# Reading a nanobody interface on a DUF4174 protein

A single tryptophan, the only one in the chain, sits in a loop of this site, followed by a glutamate and an asparagine. The target is a DUF4174 domain-containing protein from Bacteroidota, and the binder is a nanobody. All structures and binding changes here come from a computational model that judges predicted interfaces, and none is measured.

Target sequence: MNYLKKILFALPLFGALLGSAQDLSKHKWENRLILLITDDENNSTFKSQIVEFRKDLTGLNERKLIIYQVMPGEYKTGLNGETKIKSSRLYKDYKKSDAGFEVVLLGLDGGVKLQQNELLSLEKLYATIDAMPMRRREIERK

Starting nanobody: DVQLQESGGGLVQAGGSLRLSCAASGSIFSNYFMGWWRQAPGKEREFVARINSKGNTFLADSVKGRFTISIDSAENTLALQMNRLKPEDTAVYYCFALGVFAYWGQGTQVTVSS

In silico complex, binder last:
Amino acid sequence: MNYLKKILFALPLFGALLGSAQDLSKHKWENRLILLITDDENNSTFKSQIVEFRKDLTGLNERKLIIYQVMPGEYKTGLNGETKIKSSRLYKDYKKSDAGFEVVLLGLDGGVKLQQNELLSLEKLYATIDAMPMRRREIERK
Amino acid sequence: DVQLQESGGGLVQAGGSLRLSCAASGSIFSNYFMGWWRQAPGKEREFVARINSKGNTFLADSVKGRFTISIDSAENTLALQMNRLKPEDTAVYYCFALGVFAYWGQGTQVTVSS
């Protein structure tokens, strides 16, 4: 019995790490992702970031963006913060600084394309995305 | 204030079929990740099916081979075709959409009598 308990304990830890990576893999080659990572939902930069992105919902959607709000023990979906899911994996995987807020852009390939602690303007976000080869192809198909 | 509106729920005998629809305002289905969840009385909400804007689908094991999820982009609707229904499929079914915002519908009751 002790051997089985040790095996089961190790398996959940390994599966959780793969599960975190796989939680976002369903978006690969479909959508770009924004992770709004905050230690506290009352953080002033986090709140300002929400306001900035609300200025042009159409432009965000045309660039195929899906938004996650990420906290140390949970994440929420969308810019409106629906659907709380208990998990620390996105925070652990993507938070890099000691700052109370970070914004991360993941490309269609799932790779980090931009990560910063200060407010990300729509202008900078769009300039970053619109320079990508896959985004140029999307524009040409229109 | 986008709204998701489910329809097509009702009472059906075991072995029967129902087709649920979810209508959304505007072009929200464009580039949105869409799906269905359900909640039986006294149980937690559980995943049923999801579909992306390119038509790639994934279904929960409990409904594979019986349920089909699809999007009609021209009509801006998400559908769930439910075949060979069982009493354990009885639940409120919720439409879900994820993109820039996340949205839930108000739910539609599906009741499967034995």

Numbering runs sequentially along each chain, without an antibody scheme. At the start, the nanobody's CDR2 loop faces target K26 and E30, while CDR3 lies among target L57, L60, I66 and L79. Every substitution is in the nanobody, and each step is compared with the parent, the best design so far.

## L98D and F101L

Q: In CDR3, L98 rests on target I66 and T77, and F101 on R54, L57, L79 and N80. What do L98D and F101L do?

A: They are predicted to improve binding, and both carry forward. D98 keeps only I66, L101 keeps L57 and N80, and binder V100 and W104 gain target L65 and I85. Smaller side chains may let the loop settle differently, though neither earns separate credit.

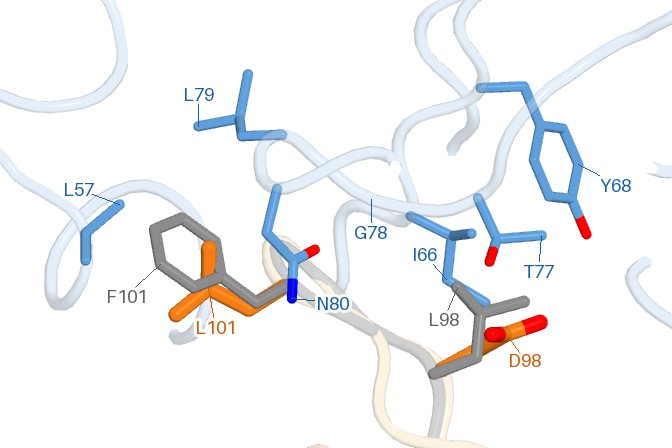
F101L and L98D near target L57, I66 and N80, with old side chains gray, new ones orange and target residues blue. Dashes in these pictures mark polar contacts in a single prediction; only those that persist from model to model count as bonds in the text.

## F33L, N52I and L101P

Q: F33 touches target I66, N52 hydrogen-bonds to E30, and L101 meets L57 and N80. How do F33L, N52I and L101P fare?

A: The variant scores far below the parent, with no reliable placement on the target. Isoleucine cannot make the side-chain hydrogen bond, and proline may distort CDR3.

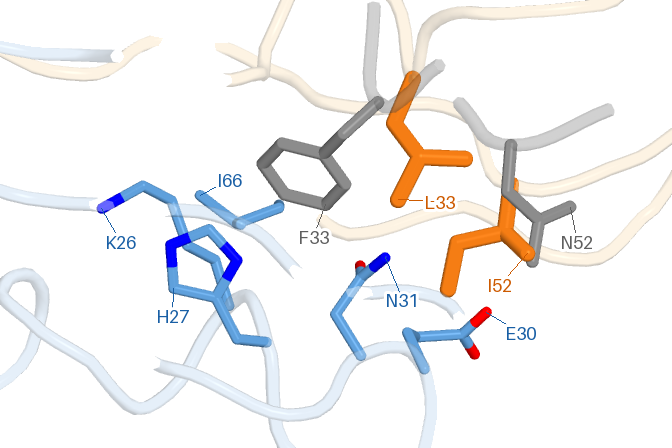
F33L and N52I laid onto the parent's pose, near target E30 and I66.

## N31F and N56R

Q: Binder N31 has no consistent partner, and N56 only grazes target E30. What follows from N31F and N56R?

A: Predicted binding is about unchanged, so the parent stays. F31 finds no partner either, and R56 remains at the fringe of E30. Binder Y32 gains hydrogen bonds to target N61, perhaps offset by G99 losing its backbone bond to I67.

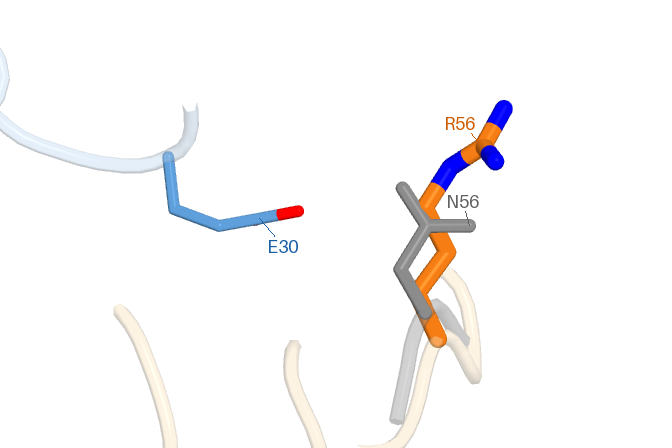
N56R beside target E30.

## R50L, G99D and A102G

Q: R50 bonds to the target K26 backbone and forms a salt bridge with E30. G99 pairs backbones with I67, while A102 touches T77 and bonds to N80. What about R50L, G99D and A102G?

A: The modelled interaction gets much weaker, and no dependable pose emerges. Leucine cannot replace arginine's polar contacts, and moving the glycine may unsettle CDR3.

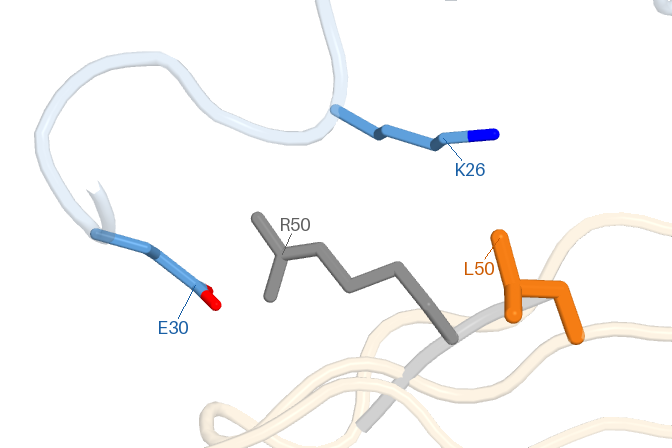
R50L near target K26 and E30.

## F33W and A102R

Q: F33 lies against target I66, and A102 against T77. What happens with the larger side chains of F33W and A102R?

A: They are predicted to impair binding severely. The nanobody shifts: W33 meets target E30 and N31, and R102 bonds to T83, but framework contacts with I85 and K86 disappear. Binder R50 also ends up near the like-charged target K26. The added bulk probably displaces more than the new bonds repay.

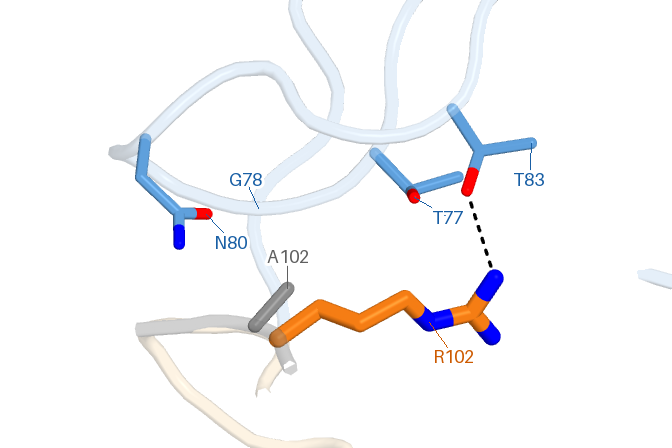
A102R near target T77, N80 and T83.

## L101F and Y103Q

Q: L101 contacts target L57 and N80, and Y103 just brushes N80. Where do L101F and Y103Q lead?

A: This pair scores far below the parent and yields no trustworthy pose. The starting design accommodated F101, so Y103 may help shape the loop, or phenylalanine may fit poorly alongside D98.

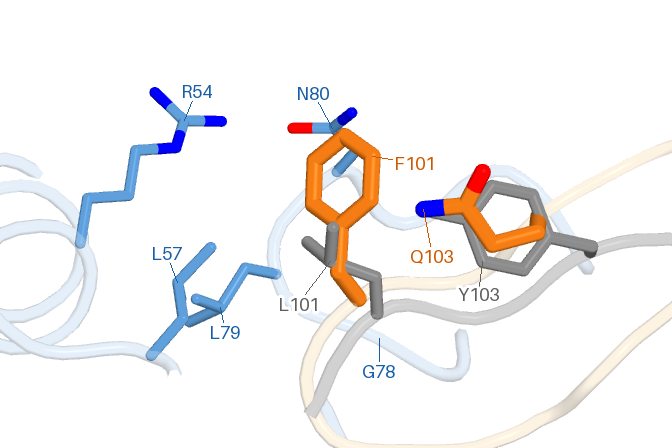
L101F and Y103Q near target L57, L79 and N80.

## N31F and G99N

Q: Binder N31 lacks a steady contact, and G99 makes its backbone bond to target I67. How does N31F do together with G99N?

A: The modelled interaction gets weaker. F31 stays unengaged, and N99 only skims target N61, L65 and I66. Binder Y32 gains hydrogen bonds, but the backbone bonds from position 99 to I67 and from A102 to N80 vanish, which may explain the decline.

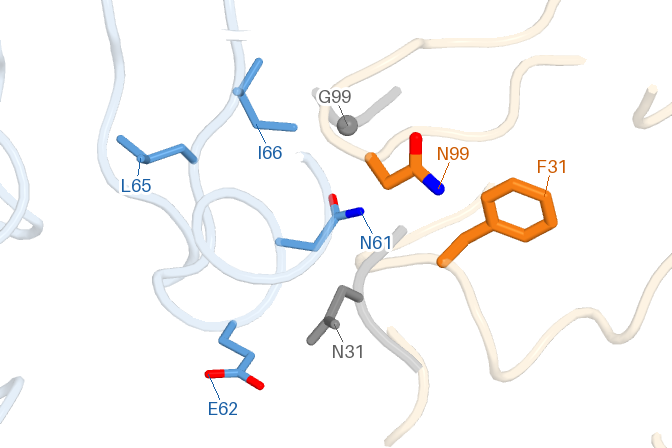
G99N and N31F near target N61, L65 and I66.

## N56S and G99D

Q: N56 sits at the edge of target E30, and G99 bonds to I67. What is the effect of N56S and G99D?

A: Binding is predicted to suffer. S56 hardly reaches E30, and D99 makes only glancing contact with N61 and I66. Binder V100 and L101 gain contacts, but the I67 bond and A102's bond to N80 are lost again, suggesting a less well anchored CDR3.

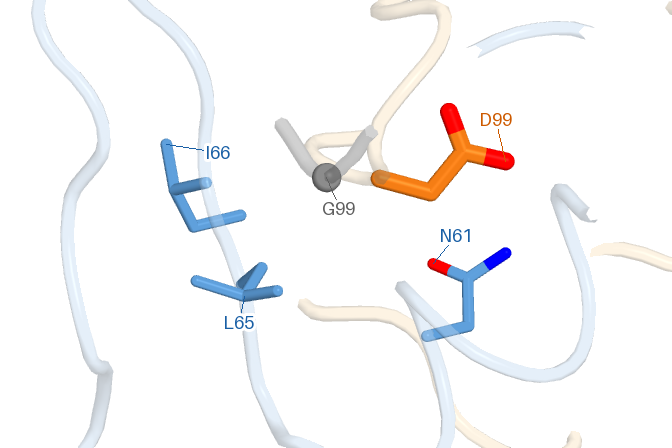
G99D near target N61, L65 and I66.

## N56R and G99N

Q: N56 still grazes target E30, and G99 still pairs with I67. What happens when N56R and G99N come together?

A: The combination scores above the parent and replaces it. R56 now forms a salt bridge with E30, while N99 lightly touches N61, L65 and I66. The charge pair is a plausible source of the gain, but it did not form when N56R came with N31F. Neither substitution helped in that company, so context seems to matter.

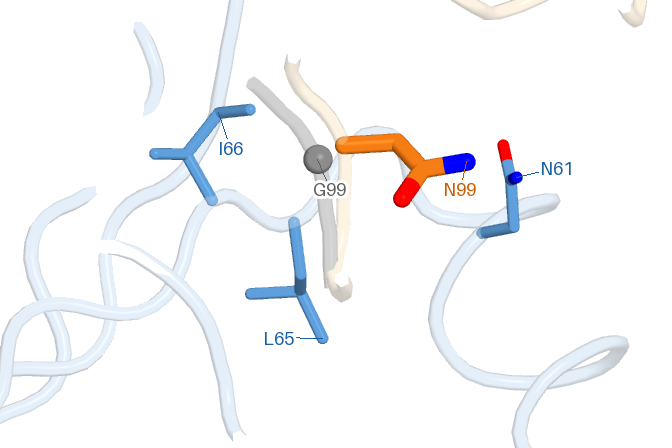
G99N beside target N61, L65 and I66.

## N31T, F58N and V100M

Q: Binder N31 now hydrogen-bonds to target N61, and F58 covers S25 and K26. V100 nestles against L60 and I67 and pairs backbones with L79. What do N31T, F58N and V100M bring?

A: They bring a large drop in predicted binding. T31 loses N61, and N58 scarcely reaches K26. M100 keeps the backbone bond and adds L57 and N61, so wider contact there evidently does not rescue the design. Losing the aromatic ring at 58 may be costly.

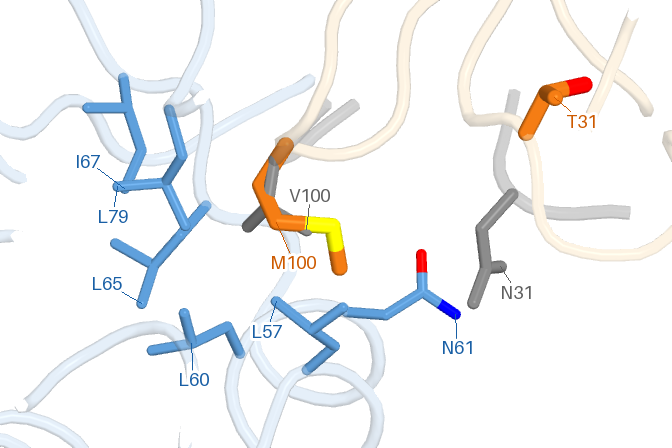
V100M and N31T near target L57, L60, N61 and I67.

## N52H, F58W and N99Q

Q: N52 bonds to target E30, F58 lies over S25 and K26, and N99 skims N61, L65 and I66. How do N52H, F58W and N99Q compare?

A: They score below the parent. H52 touches E30 without the hydrogen bond, W58 keeps only K26, and Q99 just grazes N61. Each larger side chain seems to fit less well, despite new CDR1 contacts with target L57 and N61.

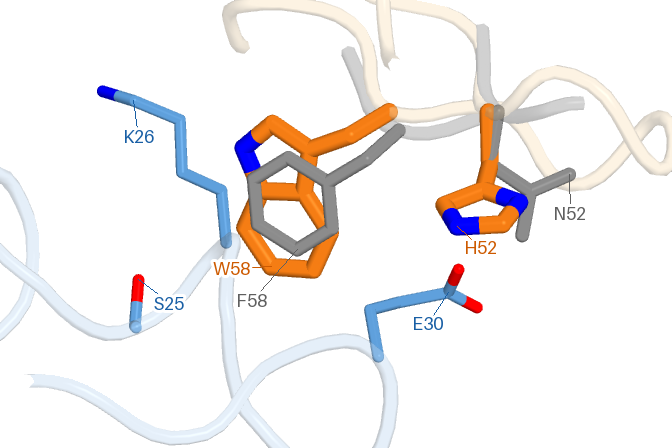
F58W and N52H near target S25, K26 and E30.

## V100M and L101S

Q: V100 sits against target L60 and I67, and L101 against L57 and N80. What comes of V100M with L101S?

A: The modelled interaction weakens sharply, leaving no credible pose. M100 allowed one earlier, so suspicion falls on serine, which offers little nonpolar surface to L57. The pairing does not prove it.

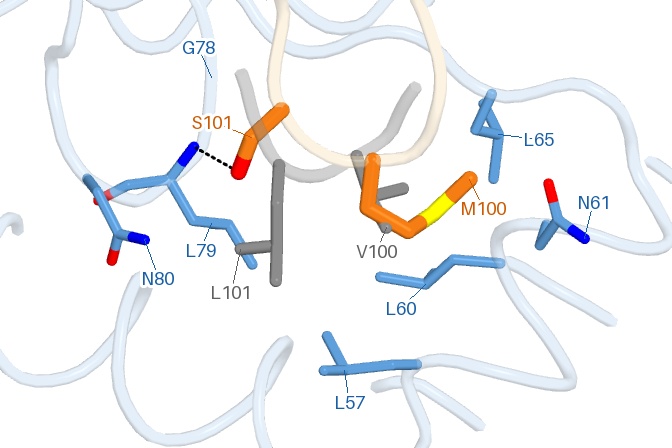
V100M and L101S near target L57, L60 and N80.

## V100T and A102L

Q: V100 and A102 touch target I67 and T77 respectively, and their backbones bond to L79 and N80. What do V100T and A102L change?

A: They are predicted to impair binding greatly, and the model cannot place the nanobody with confidence. Threonine would bring a hydroxyl into greasy surroundings, and leucine may crowd T77.

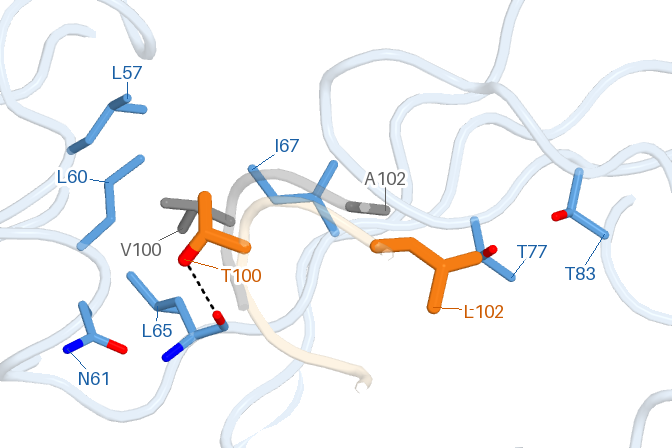
V100T and A102L near target L60, I67 and T77.

## R50L, K54L and N99S

Q: R50 bonds to the target K26 backbone and touches E30, binder K54 lies near the like-charged target R141, and N99 skims N61. How do R50L, K54L and N99S turn out?

A: The result falls far below the parent, without a convincing pose. Any relief of repulsion at 54 is apparently outweighed. Both variants carrying R50L lose their pose, which points toward the arginine without isolating it.

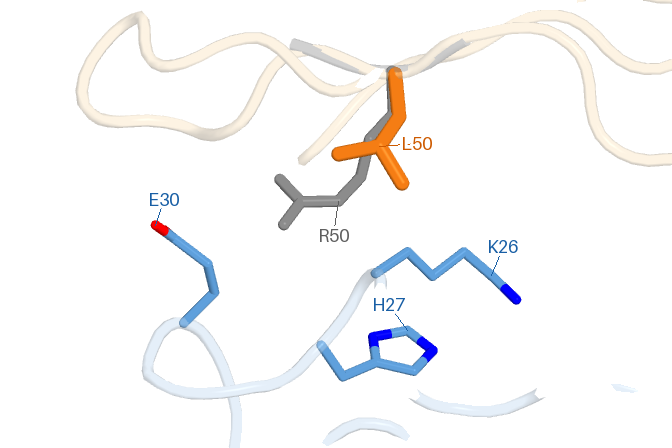
R50L laid onto the parent's pose, near target K26 and E30.

## Y32H, S53P and F58Y

Q: Y32 and S53 have no lasting target contact, and F58 rests on target S25 and K26. What about Y32H, S53P and F58Y?

A: The modelled interaction gets stronger, and all three carry forward. Y58 keeps both contacts, while H32 and P53 remain unengaged. Binder R50 trades contact with E30 for packing on K26 and a hydrogen bond to target N31, and N52 sits closer against E30. Proline may stiffen CDR2 helpfully, but the contacts single out no substitution.

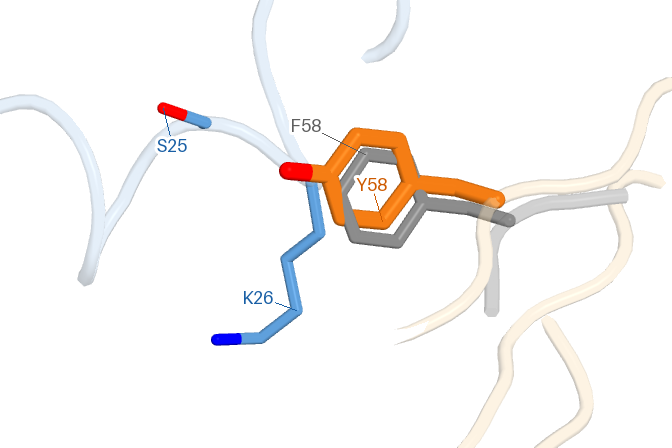
F58Y beside target S25 and K26.

## Y58Q and A102Y

Q: Y58 covers target S25 and K26, and A102 touches T77 and bonds to N80. What do Y58Q and A102Y do?

A: Predicted binding falls steeply. Q58 keeps only K26. Y102 retains alanine's contacts, yet binder W37 and E44 lose target I85 and K86. That also happened in the variant with A102R, suggesting that bulk here pushes the framework away.

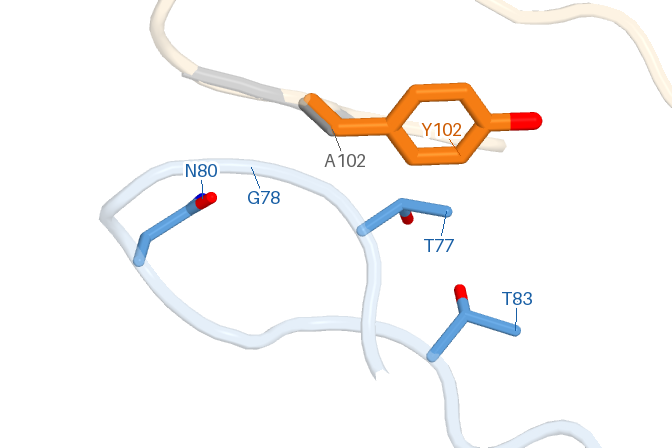
A102Y near target T77, N80 and T83.

## What the predictions favor

The best design comes from the Y32H, S53P and F58Y step, and also carries L98D, F101L, N56R and G99N. It scores far above the start, with a confidently predicted interface.

Final nanobody: DVQLQESGGGLVQAGGSLRLSCAASGSIFSNHFMGWWRQAPGKEREFVARINPKGRTYLADSVKGRFTISIDSAENTLALQMNRLKPEDTAVYYCFADNVLAYWGQGTQVTVSS

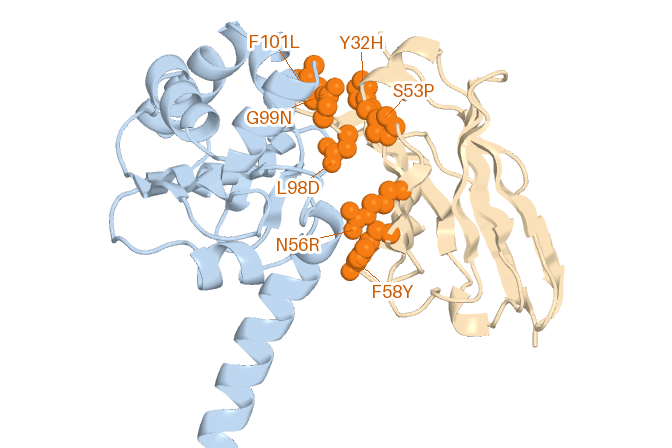
The whole final complex, with the target pale blue, the binder pale orange and side chains that differ from the start as orange spheres.

Because substitutions came in groups, these preferences are inferences. In CDR3, the predictions favor compact nonpolar side chains: V100 among target L57, L60, L65 and I67, L101 against L57, and A102 on T77. Backbone bonds to target N61, L79 and N80 hold this stretch, while framework W37, E44 and W104 meet the target around I85 and K86.

Around target K26, E30 and N31, the favored partners are polar: R50 and N52 for hydrogen bonds, and R56 for a salt bridge to E30. Position 58 suits a single aromatic ring over target S25 and K26.

The changes to avoid are those seen in poorly scoring variants: leucine at 50, loss of the hydrogen bond at 52, aspartate at 99, methionine or threonine at 100, serine or proline at 101, amides at 58, and departures from alanine at 102, especially bulky ones.